Target, the flagellar protein FliT from Clostridia: MANRPALFREMLETTRKILAIVQGIPSPEPGNTEEYEAGLRALADLLASREKVAKALDGLGPAVAPREREEIRSLLGQIRKLDVQIADALEAHQKDLAGLLRQVREGKKALTYLRVPGPGTGVVFDYKK

Starting antibody Fv: VH: EVQLEESGPELVRPGTSVKISCKASGYTSNEVIDGWVKQRPGHGFEWIGDIVPEYDLGTNNEKFRGKAILTADTSSSTAYMQLSSLTSEDSAVYFCARRRFGEYYFDYWGQGTSVTVSS VL: DIVLTQAAFSNPVTLGASASISCRSSKSVVGLFQFNNLYWYLQKPGQSPQLLIYQISNRYSGAPDRFSGSGSGTDFTLRISRVEAEDVGVYYCAQNRVYRVTFGGGTKLEIK

Predicted complex (target, then binder):
């Protein structure tokens, strides 16, 4: 039986894994398509896991014990800090993708497709090996 | 249905403080985020900050650091924003707005509170 | 911070015609995953803002089906088919990049 602090602890751990994946995904290049796509798949799976935790939290009643409140405040604070780091790391990847698209536009490299990690989650690029 | 009712208009002197309230009804979840937005003619909307009332955890726009303090009283389902050291630049309509945790858009808005700072 | 740019006024339109309102962002707001989402609000005269479109193109519950959103990268458009008198107001695009909300300057819809 899930409880509120346990769900937030799971969300924190999942968020740490998300950051690690985003930081570990290589810059997109024609020669690393499989590695890049594998990274995006792992990220999509973790985001789906995080959403399941959020839905489970919605299923709990409004009652929060005072002791639980302090723990959850700390966990939520940590999650929010990680989310900022994740957003910054994703922005760096978006800049690398923009650079790759500029090279394709100038005729320097062939662009292949990127697998979309999930519905409504991002921009699809064709990335050709 | 969620409804947000803000406190009434304020006419205040420069250098003073004002506290605006936003009372919510119709919520059934603890995981909500109260946001505050400033609207001035010719300046559009400026986001002031958010607070997660149940956990007293928030994020403020740096432009409003030292100007706006966000608090909440979950027992009365009321969010508050205190503006300090008022100047004519603080004359505006202030909206409270609410979003669910995990959502990034405000789907419920208060009616707005007019603050007029005049000498 | 992400700057959202809108023209202050739309081209005037006749009732029943289509209108388009543009929003340009200083950085990409097309979210990879759940970040950098773009929204459209309408503020009718004397009223609070109301949400029309979320996540670029999804109509919020209760928004008329003549409203649609599109765009990618840094360029976004709100389209209003068959403009009605009740559509008069100021249209704002907005984004929320991880607890940092910014709004466009608003575009006033004018009817001839």
């Amino acid at each position: 039986m899930a409880n509120r602090p346990a769900l937030f602890r799971e969300m924190l751990e999942t968020t740490r894994k998300i950051l690690a994946i985003v930081q570990g995904i290589p810059s997109p290049e024609p020669g690393n398509t499989e590695e890049y796509e594998a990274g995006l798949r792992a990220l999509a799976d973790l985001l789906a896991s995080r959403e399941k935790v959020a839905k489970a939290l919605d299923g709990l009643g409004p009652a929060v014990a005072p002791r639980e409140r302090e723990e959850i405040r700390s966990l939520l604070g940590q999650i929010r800090k990680l989310d900022v780091q994740i957003a910054d790391a994703l922005e760096a990847h978006q800049k690398d993708l923009a650079g790759l698209l500029r090279q394709v536009r100038e005729g320097k490299k062939a662009l292949t497709y990127l697998r979309v990690p999930g519905p409504g989650t991002g921009v699809v690029f064709d990335y050709k090996k | 249905e969620v409804q947000l009712e803000e406190s009434g208009p304020e006419l205040v002197r420069p250098g003073t403080s004002v506290k605006i309230s936003c009372k919510a009804s119709g919520y059934t979840s603890n995981e909500v985020i109260d946001g505050w937005v400033k609207q001035r003619p010719g300046h559009g909307f400026e986001w002031i900050g958010d607070i997660v009332p149940e956990y007293d955890l928030g994020t403020n726009n740096e432009k409003f650091r030292g100007k706006a303090i966000l608090t909440a009283d979950t027992s009365s389902s009321t969010a508050y924003m205190q503006l300090s050291s008022l100047t004519s630049e603080d004359s505006a309509v202030y909206f409270c707005a609410r979003r669910r945790f995990g959502e990034y858009y405000f789907d419920y808005w208060g009616q707005g509170t007019s603050v007029t700072v005049s000498s | 911070d992400i700057v959202l740019t809108q023209a202050a006024f739309s081209n005037p339109v006749t009732l029943g015609a289509s209108a388009s309102i543009s929003c340009r962002s200083s950085k990409s707001v097309v979210g990879l995953f759940q970040f950098n989402n773009l929204y459209w609000y309408l503020q009718k005269p004397g009223q609070s803002p109301q949400l029309l479109i979320y996540q670029i193109s999804n109509r919020y519950s209760g928004a008329p089906d003549r409203f649609s959103g599109s765009g990618s990268g840094t360029d976004f458009t709100l389209r209003i088919s068959r403009v009605e008198a009740e559509d008069v107001g100021v249209y704002y695009c907005a984004q929320n990049r991880v607890y940092r909300v910014t709004f466009g300057g608003g575009t006033k819809l004018e009817i001839k």

The site is mostly helical, mixing hydrophobic residues such as L76 and L90 with charged ones such as D58, R80 and E91, and includes a loop around P62. Binder residues are marked heavy or light, and all others belong to FliT. Numbering is sequential along each chain. All structures and binding effects here are predicted by computation, not measured in a laboratory.

## Mutant 1

Problem: Heavy Y55 packs against I72 and R73, with a backbone hydrogen bond to R73, and light L32 touches L90. What does heavy Y55→R + light L32→G do?

Solution: Predicted affinity falls sharply, and no reliable pose emerges. Arginine may be repelled by R73, while glycine offers L90 no side chain.

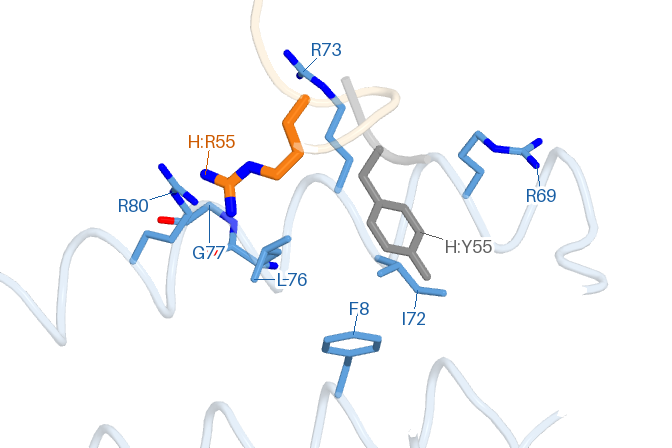
Heavy Y55→R overlaid on the earlier pose, with the old side chain gray, the new one orange, and target residues including I72 and R73 blue. Throughout, dashed lines are the polar contacts of just the one model drawn; some don't hold up in repeat predictions, and the text doesn't count them.

## Mutant 2

Problem: Heavy L57 contacts L76, and heavy R100 forms a salt bridge with D58. Light F33 meets L43, L47, L90 and the T121 backbone, while light Q34 grazes R50. How does heavy L57→F + heavy R100→P + light F33→N + light Q34→P fare?

Solution: It is a far poorer predicted binder, with uncertain placement. Lost charge pairing, lost hydrophobic surface and proline-distorted loops could all contribute.

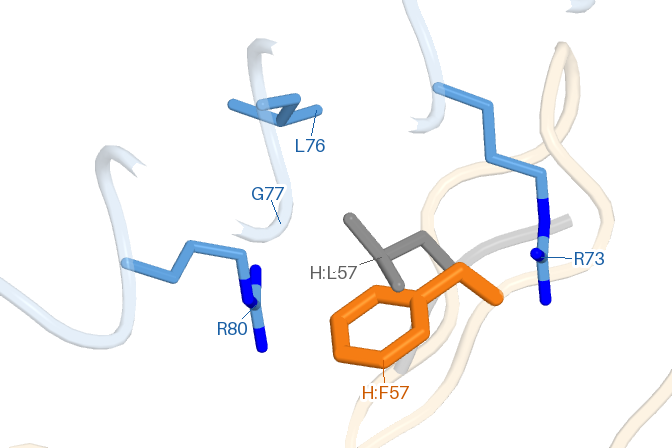
Heavy L57→F overlaid on the earlier pose near L76 and R80.

## Mutant 3

Problem: Heavy Y55 lies against I72 and R73, and heavy T59 hydrogen-bonds to R80. Light F33 covers the leucine patch, and light R97 pairs with D88 and E91. What follows from heavy Y55→W + heavy T59→D + light F33→R + light R97→S?

Solution: The modelled interface deteriorates. The new contacts are unclear, but placing charge among leucines and removing salt bridges are plausible costs.

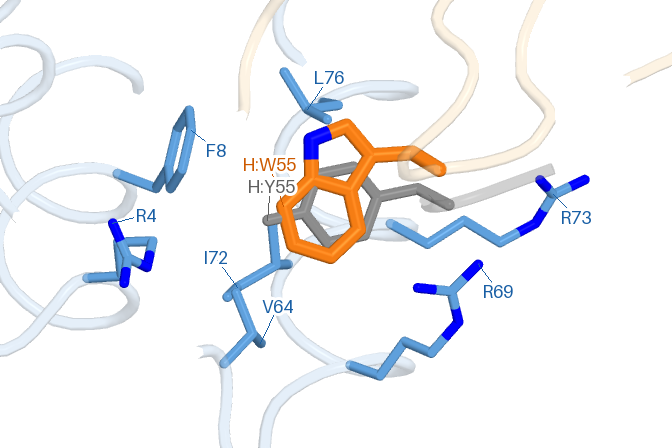
Heavy Y55→W with F8, I72 and R73.

## Mutant 4

Problem: Heavy F101 rests on L76, and light L32 on L90. What happens with heavy F101→G + light L32→S?

Solution: Predicted affinity falls steeply, leaving no dependable pose. Both replacements are probably too small to cover these leucines.

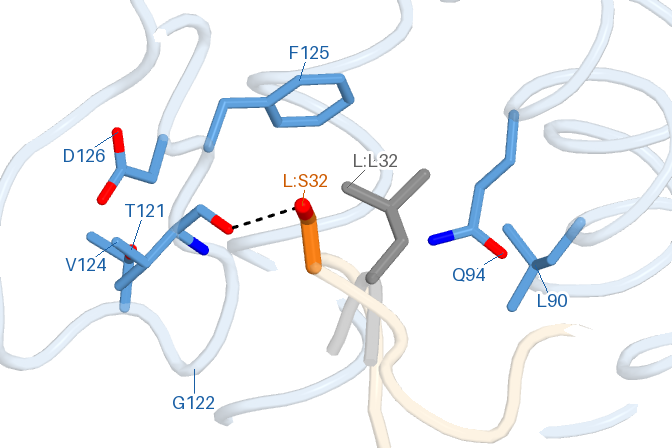
Light L32→S with L90 and Q94.

## Mutant 5

Problem: Heavy L57 touches L76, and heavy R100 pairs with D58. Light V98 contacts D83, V84 and A87, while light Y99 meets R80 and hydrogen-bonds to D83. What about heavy L57→Y + heavy R100→H + light V98→A + light Y99→F?

Solution: The modelled interface deteriorates badly, and its geometry is unresolved. Mostly neutral histidine probably forfeits the salt bridge, and phenylalanine has no hydroxyl to offer D83.

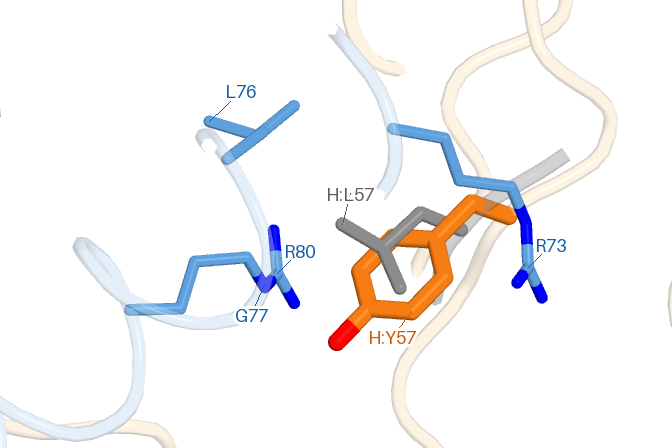
Heavy L57→Y overlaid on the earlier pose near L76 and G77.

## Mutant 6

Problem: Heavy D56 brushes R73, and light F35 lies on I86 and L90. How does heavy D56→R + light F35→V compare?

Solution: This is a much poorer predicted binder that cannot be placed reliably. The reversed charge may repel R73, and valine may fall short of the hydrophobic patch.

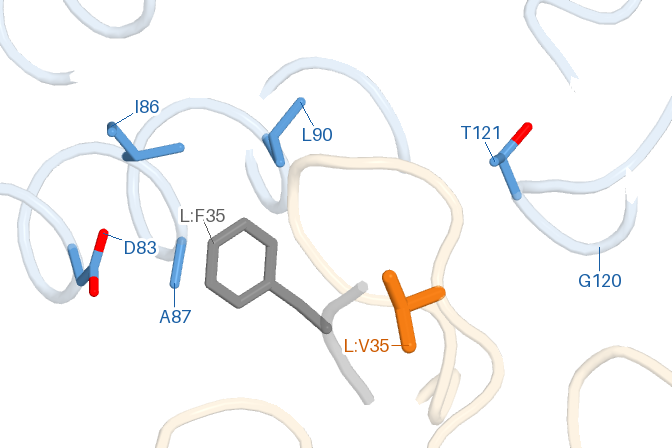
Light F35→V overlaid on the earlier pose near I86 and L90.

## Mutant 7

Problem: Heavy Y55 contacts I72 and R73, heavy L57 meets L76, and heavy R100 pairs with D58. Light N36 has no lasting contact. What does heavy Y55→W + heavy L57→M + heavy R100→Y + light N36→Y do?

Solution: Predicted affinity falls a long way. With no trustworthy structure, losing the charge opposite D58 is only one candidate cause.

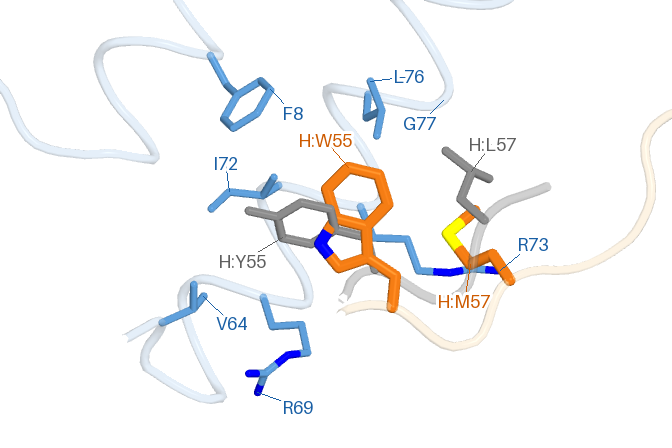
Heavy Y55→W + heavy L57→M overlaid on the earlier pose near I72, R73 and L76.

## Mutant 8

Problem: The starting Fv is still the best design so far. Heavy L57 touches L76, and light V30 makes a backbone hydrogen bond to Q94. What comes of heavy L57→Y + light V30→L?

Solution: Predicted affinity rises greatly, and both mutations are carried forward. The pose shifts, heavy Y57 spreads across R73, L76, G77 and R80, and light L30 packs against Q94. Elsewhere, heavy E31 reaches target L57, heavy Y55 reaches L76, and light S28 gains a backbone hydrogen bond to Q94.

Because G77 has no side chain, it probably leaves room for a flat ring between the arginines. Neither mutation is tested alone, however. The same tyrosine appears in mutant 5, where the accompanying changes may have masked a benefit.

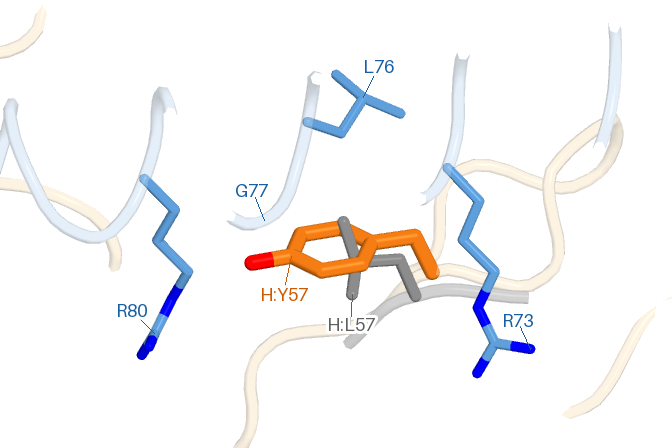
Heavy L57→Y with R73, L76, G77 and R80.

## Mutant 9

Problem: Heavy G102 skims E51 and A54. Light S28 has its backbone bond to Q94, light N36 grazes Q94, and light G31 lacks a steady partner. How does heavy G102→S + light S28→D + light G31→N + light N36→D fare?

Solution: The modelled interface improves, making this the best design so far. Heavy S102 sits against A54 and hydrogen-bonds to D58. Light D28 loses the Q94 bond and only brushes K95, while light N31 and light D36 make no stable contact.

The pose shifts again: heavy D50 forms a salt bridge with R80, heavy E31 meets F8, and heavy V52 meets L76, although heavy F101 leaves M11 and light F35 leaves L47. Serine's small hydroxyl suits the D58 carboxylate, but its contribution cannot be separated from the rest.

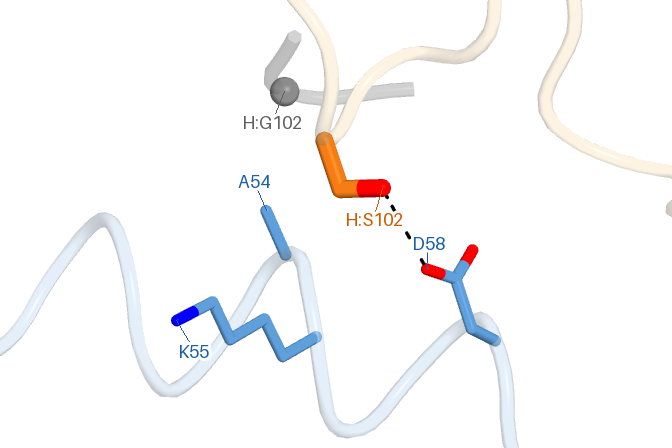
Heavy G102→S with A54, K55 and D58.

## Mutant 10

Problem: Light D28 brushes K95, and light V98 contacts D83 and V84. What is the effect of light D28→S + light V98→A?

Solution: Predicted affinity holds about level, and neither mutation is kept. Light S28 touches Q94, and light A98 retains only V84. Either these contacts matter little or the changes offset each other.

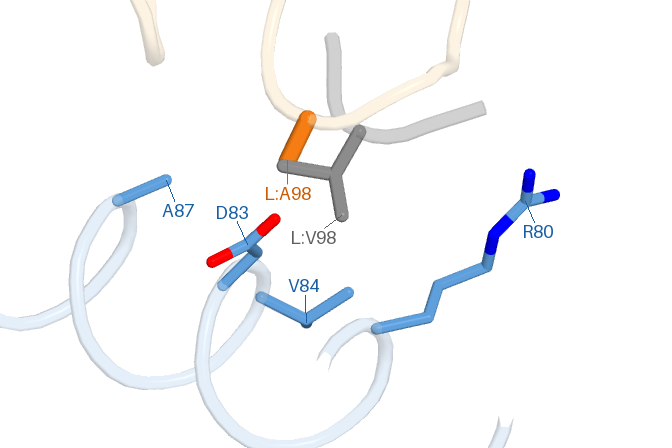
Light V98→A with D83, V84 and A87.

## Mutant 11

Problem: Heavy Y55 now packs against F8, R69, I72 and L76, and heavy Y57 against R73, L76, G77 and R80. What happens with heavy Y55→H + heavy Y57→Q?

Solution: The mutant is a poorer predicted binder. Heavy H55 touches only R73, and heavy Q57 disengages. Heavy E54 loses its V64 packing and R69 backbone bond, and the heavy R100 salt bridge breaks, despite new contacts at G61 and M11. The large rings probably brace neighboring interactions as well as covering the helix.

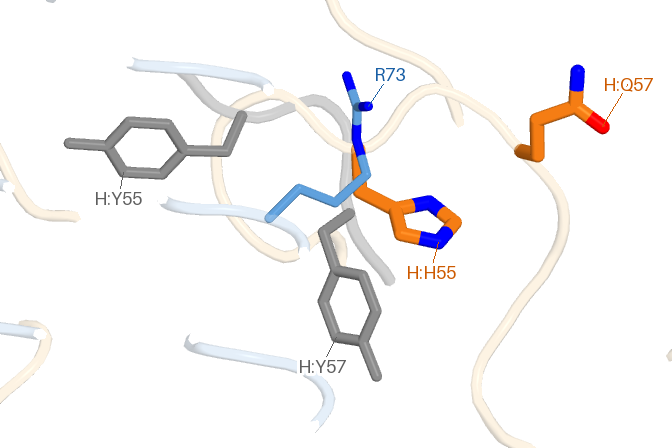
Heavy Y55→H + heavy Y57→Q near R73, with the old binder overlaid on the new pose.

## Mutant 12

Problem: Heavy F101 contacts F8 and L76, while light N31 has no regular partner. What does heavy F101→M + light N31→Q do?

Solution: Predicted binding is essentially unchanged, and the best design so far stays. Heavy M101 keeps both contacts, suggesting that a flexible hydrophobic side chain can replace the ring. Light Q31 only skims T121 to V123, and added light-chain contacts with Q94 and L97 bring no clear benefit.

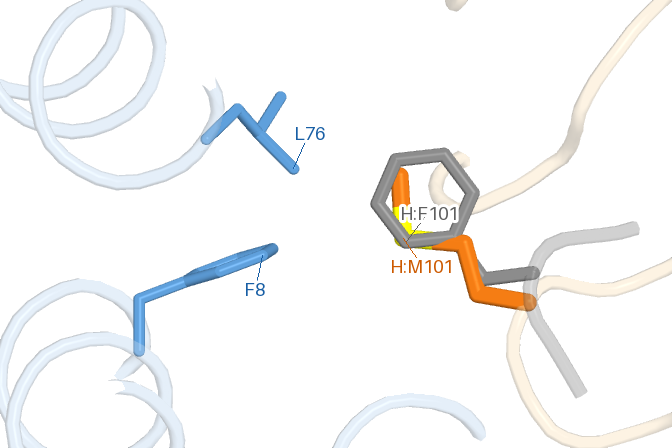
Heavy F101→M with F8 and L76.

## Mutant 13

Problem: Light R97 hydrogen-bonds to the A87 backbone and forms salt bridges with D88 and E91, while light N31 is unengaged. How does light N31→G + light R97→Y compare?

Solution: It is a comparable predicted binder and is not adopted. Light G31 stays unengaged, while light Y97 packs against A87 and E91 and hydrogen-bonds to E91. These contacts may compensate for the lost salt bridges.

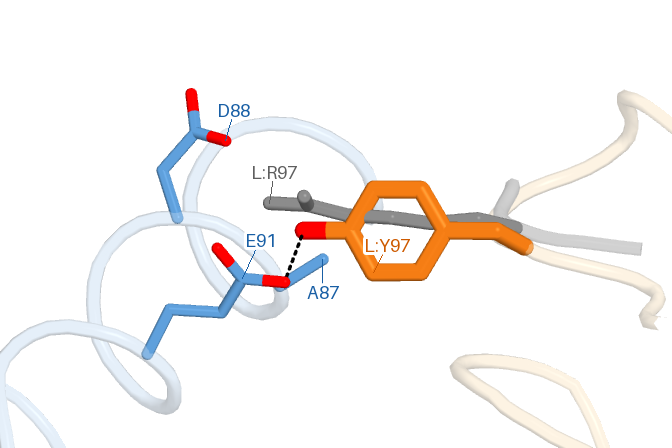
Light R97→Y with A87, D88 and E91.

## Mutant 14

Problem: Heavy Y57 covers the helix around G77, and heavy R100 pairs with D58. What follows from heavy Y57→F + heavy R100→P?

Solution: The modelled interface deteriorates severely, with no convincing pose. Proline removes the charge and may bend the loop. Every replacement of heavy R100 so far accompanies a large loss, though the missing tyrosine hydroxyl could also matter.

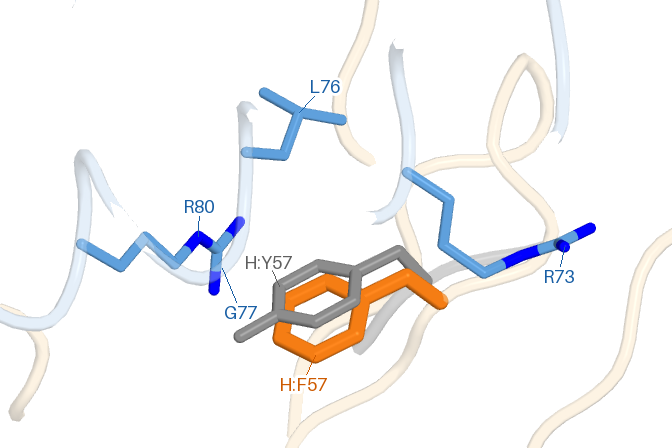
Heavy Y57→F overlaid on the earlier pose near R73, G77 and R80.

## Mutant 15

Problem: Heavy Y55, heavy Y57 and heavy F101 surround L76, and heavy R100 pairs with D58. What comes of heavy Y55→D + heavy Y57→E + heavy R100→K + heavy F101→V?

Solution: Predicted affinity falls sharply. In a shifted pose, heavy D55 scarcely reaches K81, heavy E57 has no steady contact, and heavy K100 touches D58 without a salt bridge. Heavy V101 keeps F8 but loses L76. It and heavy S102 gain backbone hydrogen bonds to D58, while contacts with target L57, P62 and V64 are lost. Acids apparently cannot replace aromatic packing, even beside arginines.

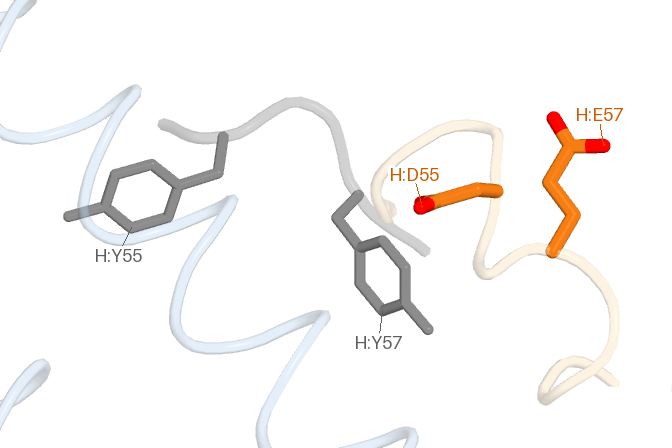
Heavy Y55→D + heavy Y57→E, with the old binder overlaid on the new pose and no target residue close enough to draw.

## What FliT wants from a binder

The best design overall is mutant 9: VH: EVQLEESGPELVRPGTSVKISCKASGYTSNEVIDGWVKQRPGHGFEWIGDIVPEYDYGTNNEKFRGKAILTADTSSSTAYMQLSSLTSEDSAVYFCARRRFSEYYFDYWGQGTSVTVSS VL: DIVLTQAAFSNPVTLGASASISCRSSKDVLNLFQFDNLYWYLQKPGQSPQLLIYQISNRYSGAPDRFSGSGSGTDFTLRISRVEAEDVGVYYCAQNRVYRVTFGGGTKLEIK

It carries heavy L57→Y + heavy G102→S + light S28→D + light V30→L + light G31→N + light N36→D. Its predicted affinity is far above that of the starting Fv, with moderate confidence in the modelled interface.

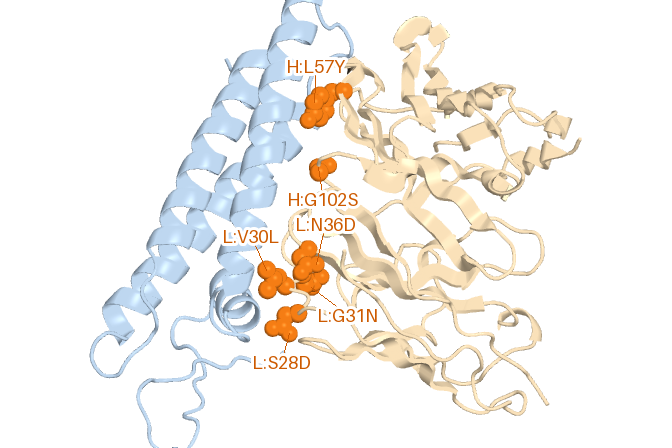
The final complex, with FliT pale blue, the binder pale orange, and side chains that differ from the start as orange spheres.

The predictions favor broad packing around L76: tyrosines at heavy 55 and 57, and phenylalanine or methionine at heavy 101. They also favor arginine at heavy 100 and possibly serine at heavy 102, both facing D58. Acids at heavy 31, 50 and 54 pair with R4, R80 and R69, respectively, though these positions are never varied.

Hydrophobic side chains at light 30, 32, 33 and 35 cover the surface around L47, I86 and L90, and light Y99 hydrogen-bonds to D83. Light 28, 31, 97 and 98 appear more tolerant.

Since every mutant combines changes, these preferences are inferences. The predictions argue against trading the central rings for charged or small polar residues, shrinking the hydrophobic side chains at light 32, 33 and 35, replacing heavy R100, or introducing proline into the contacting loops.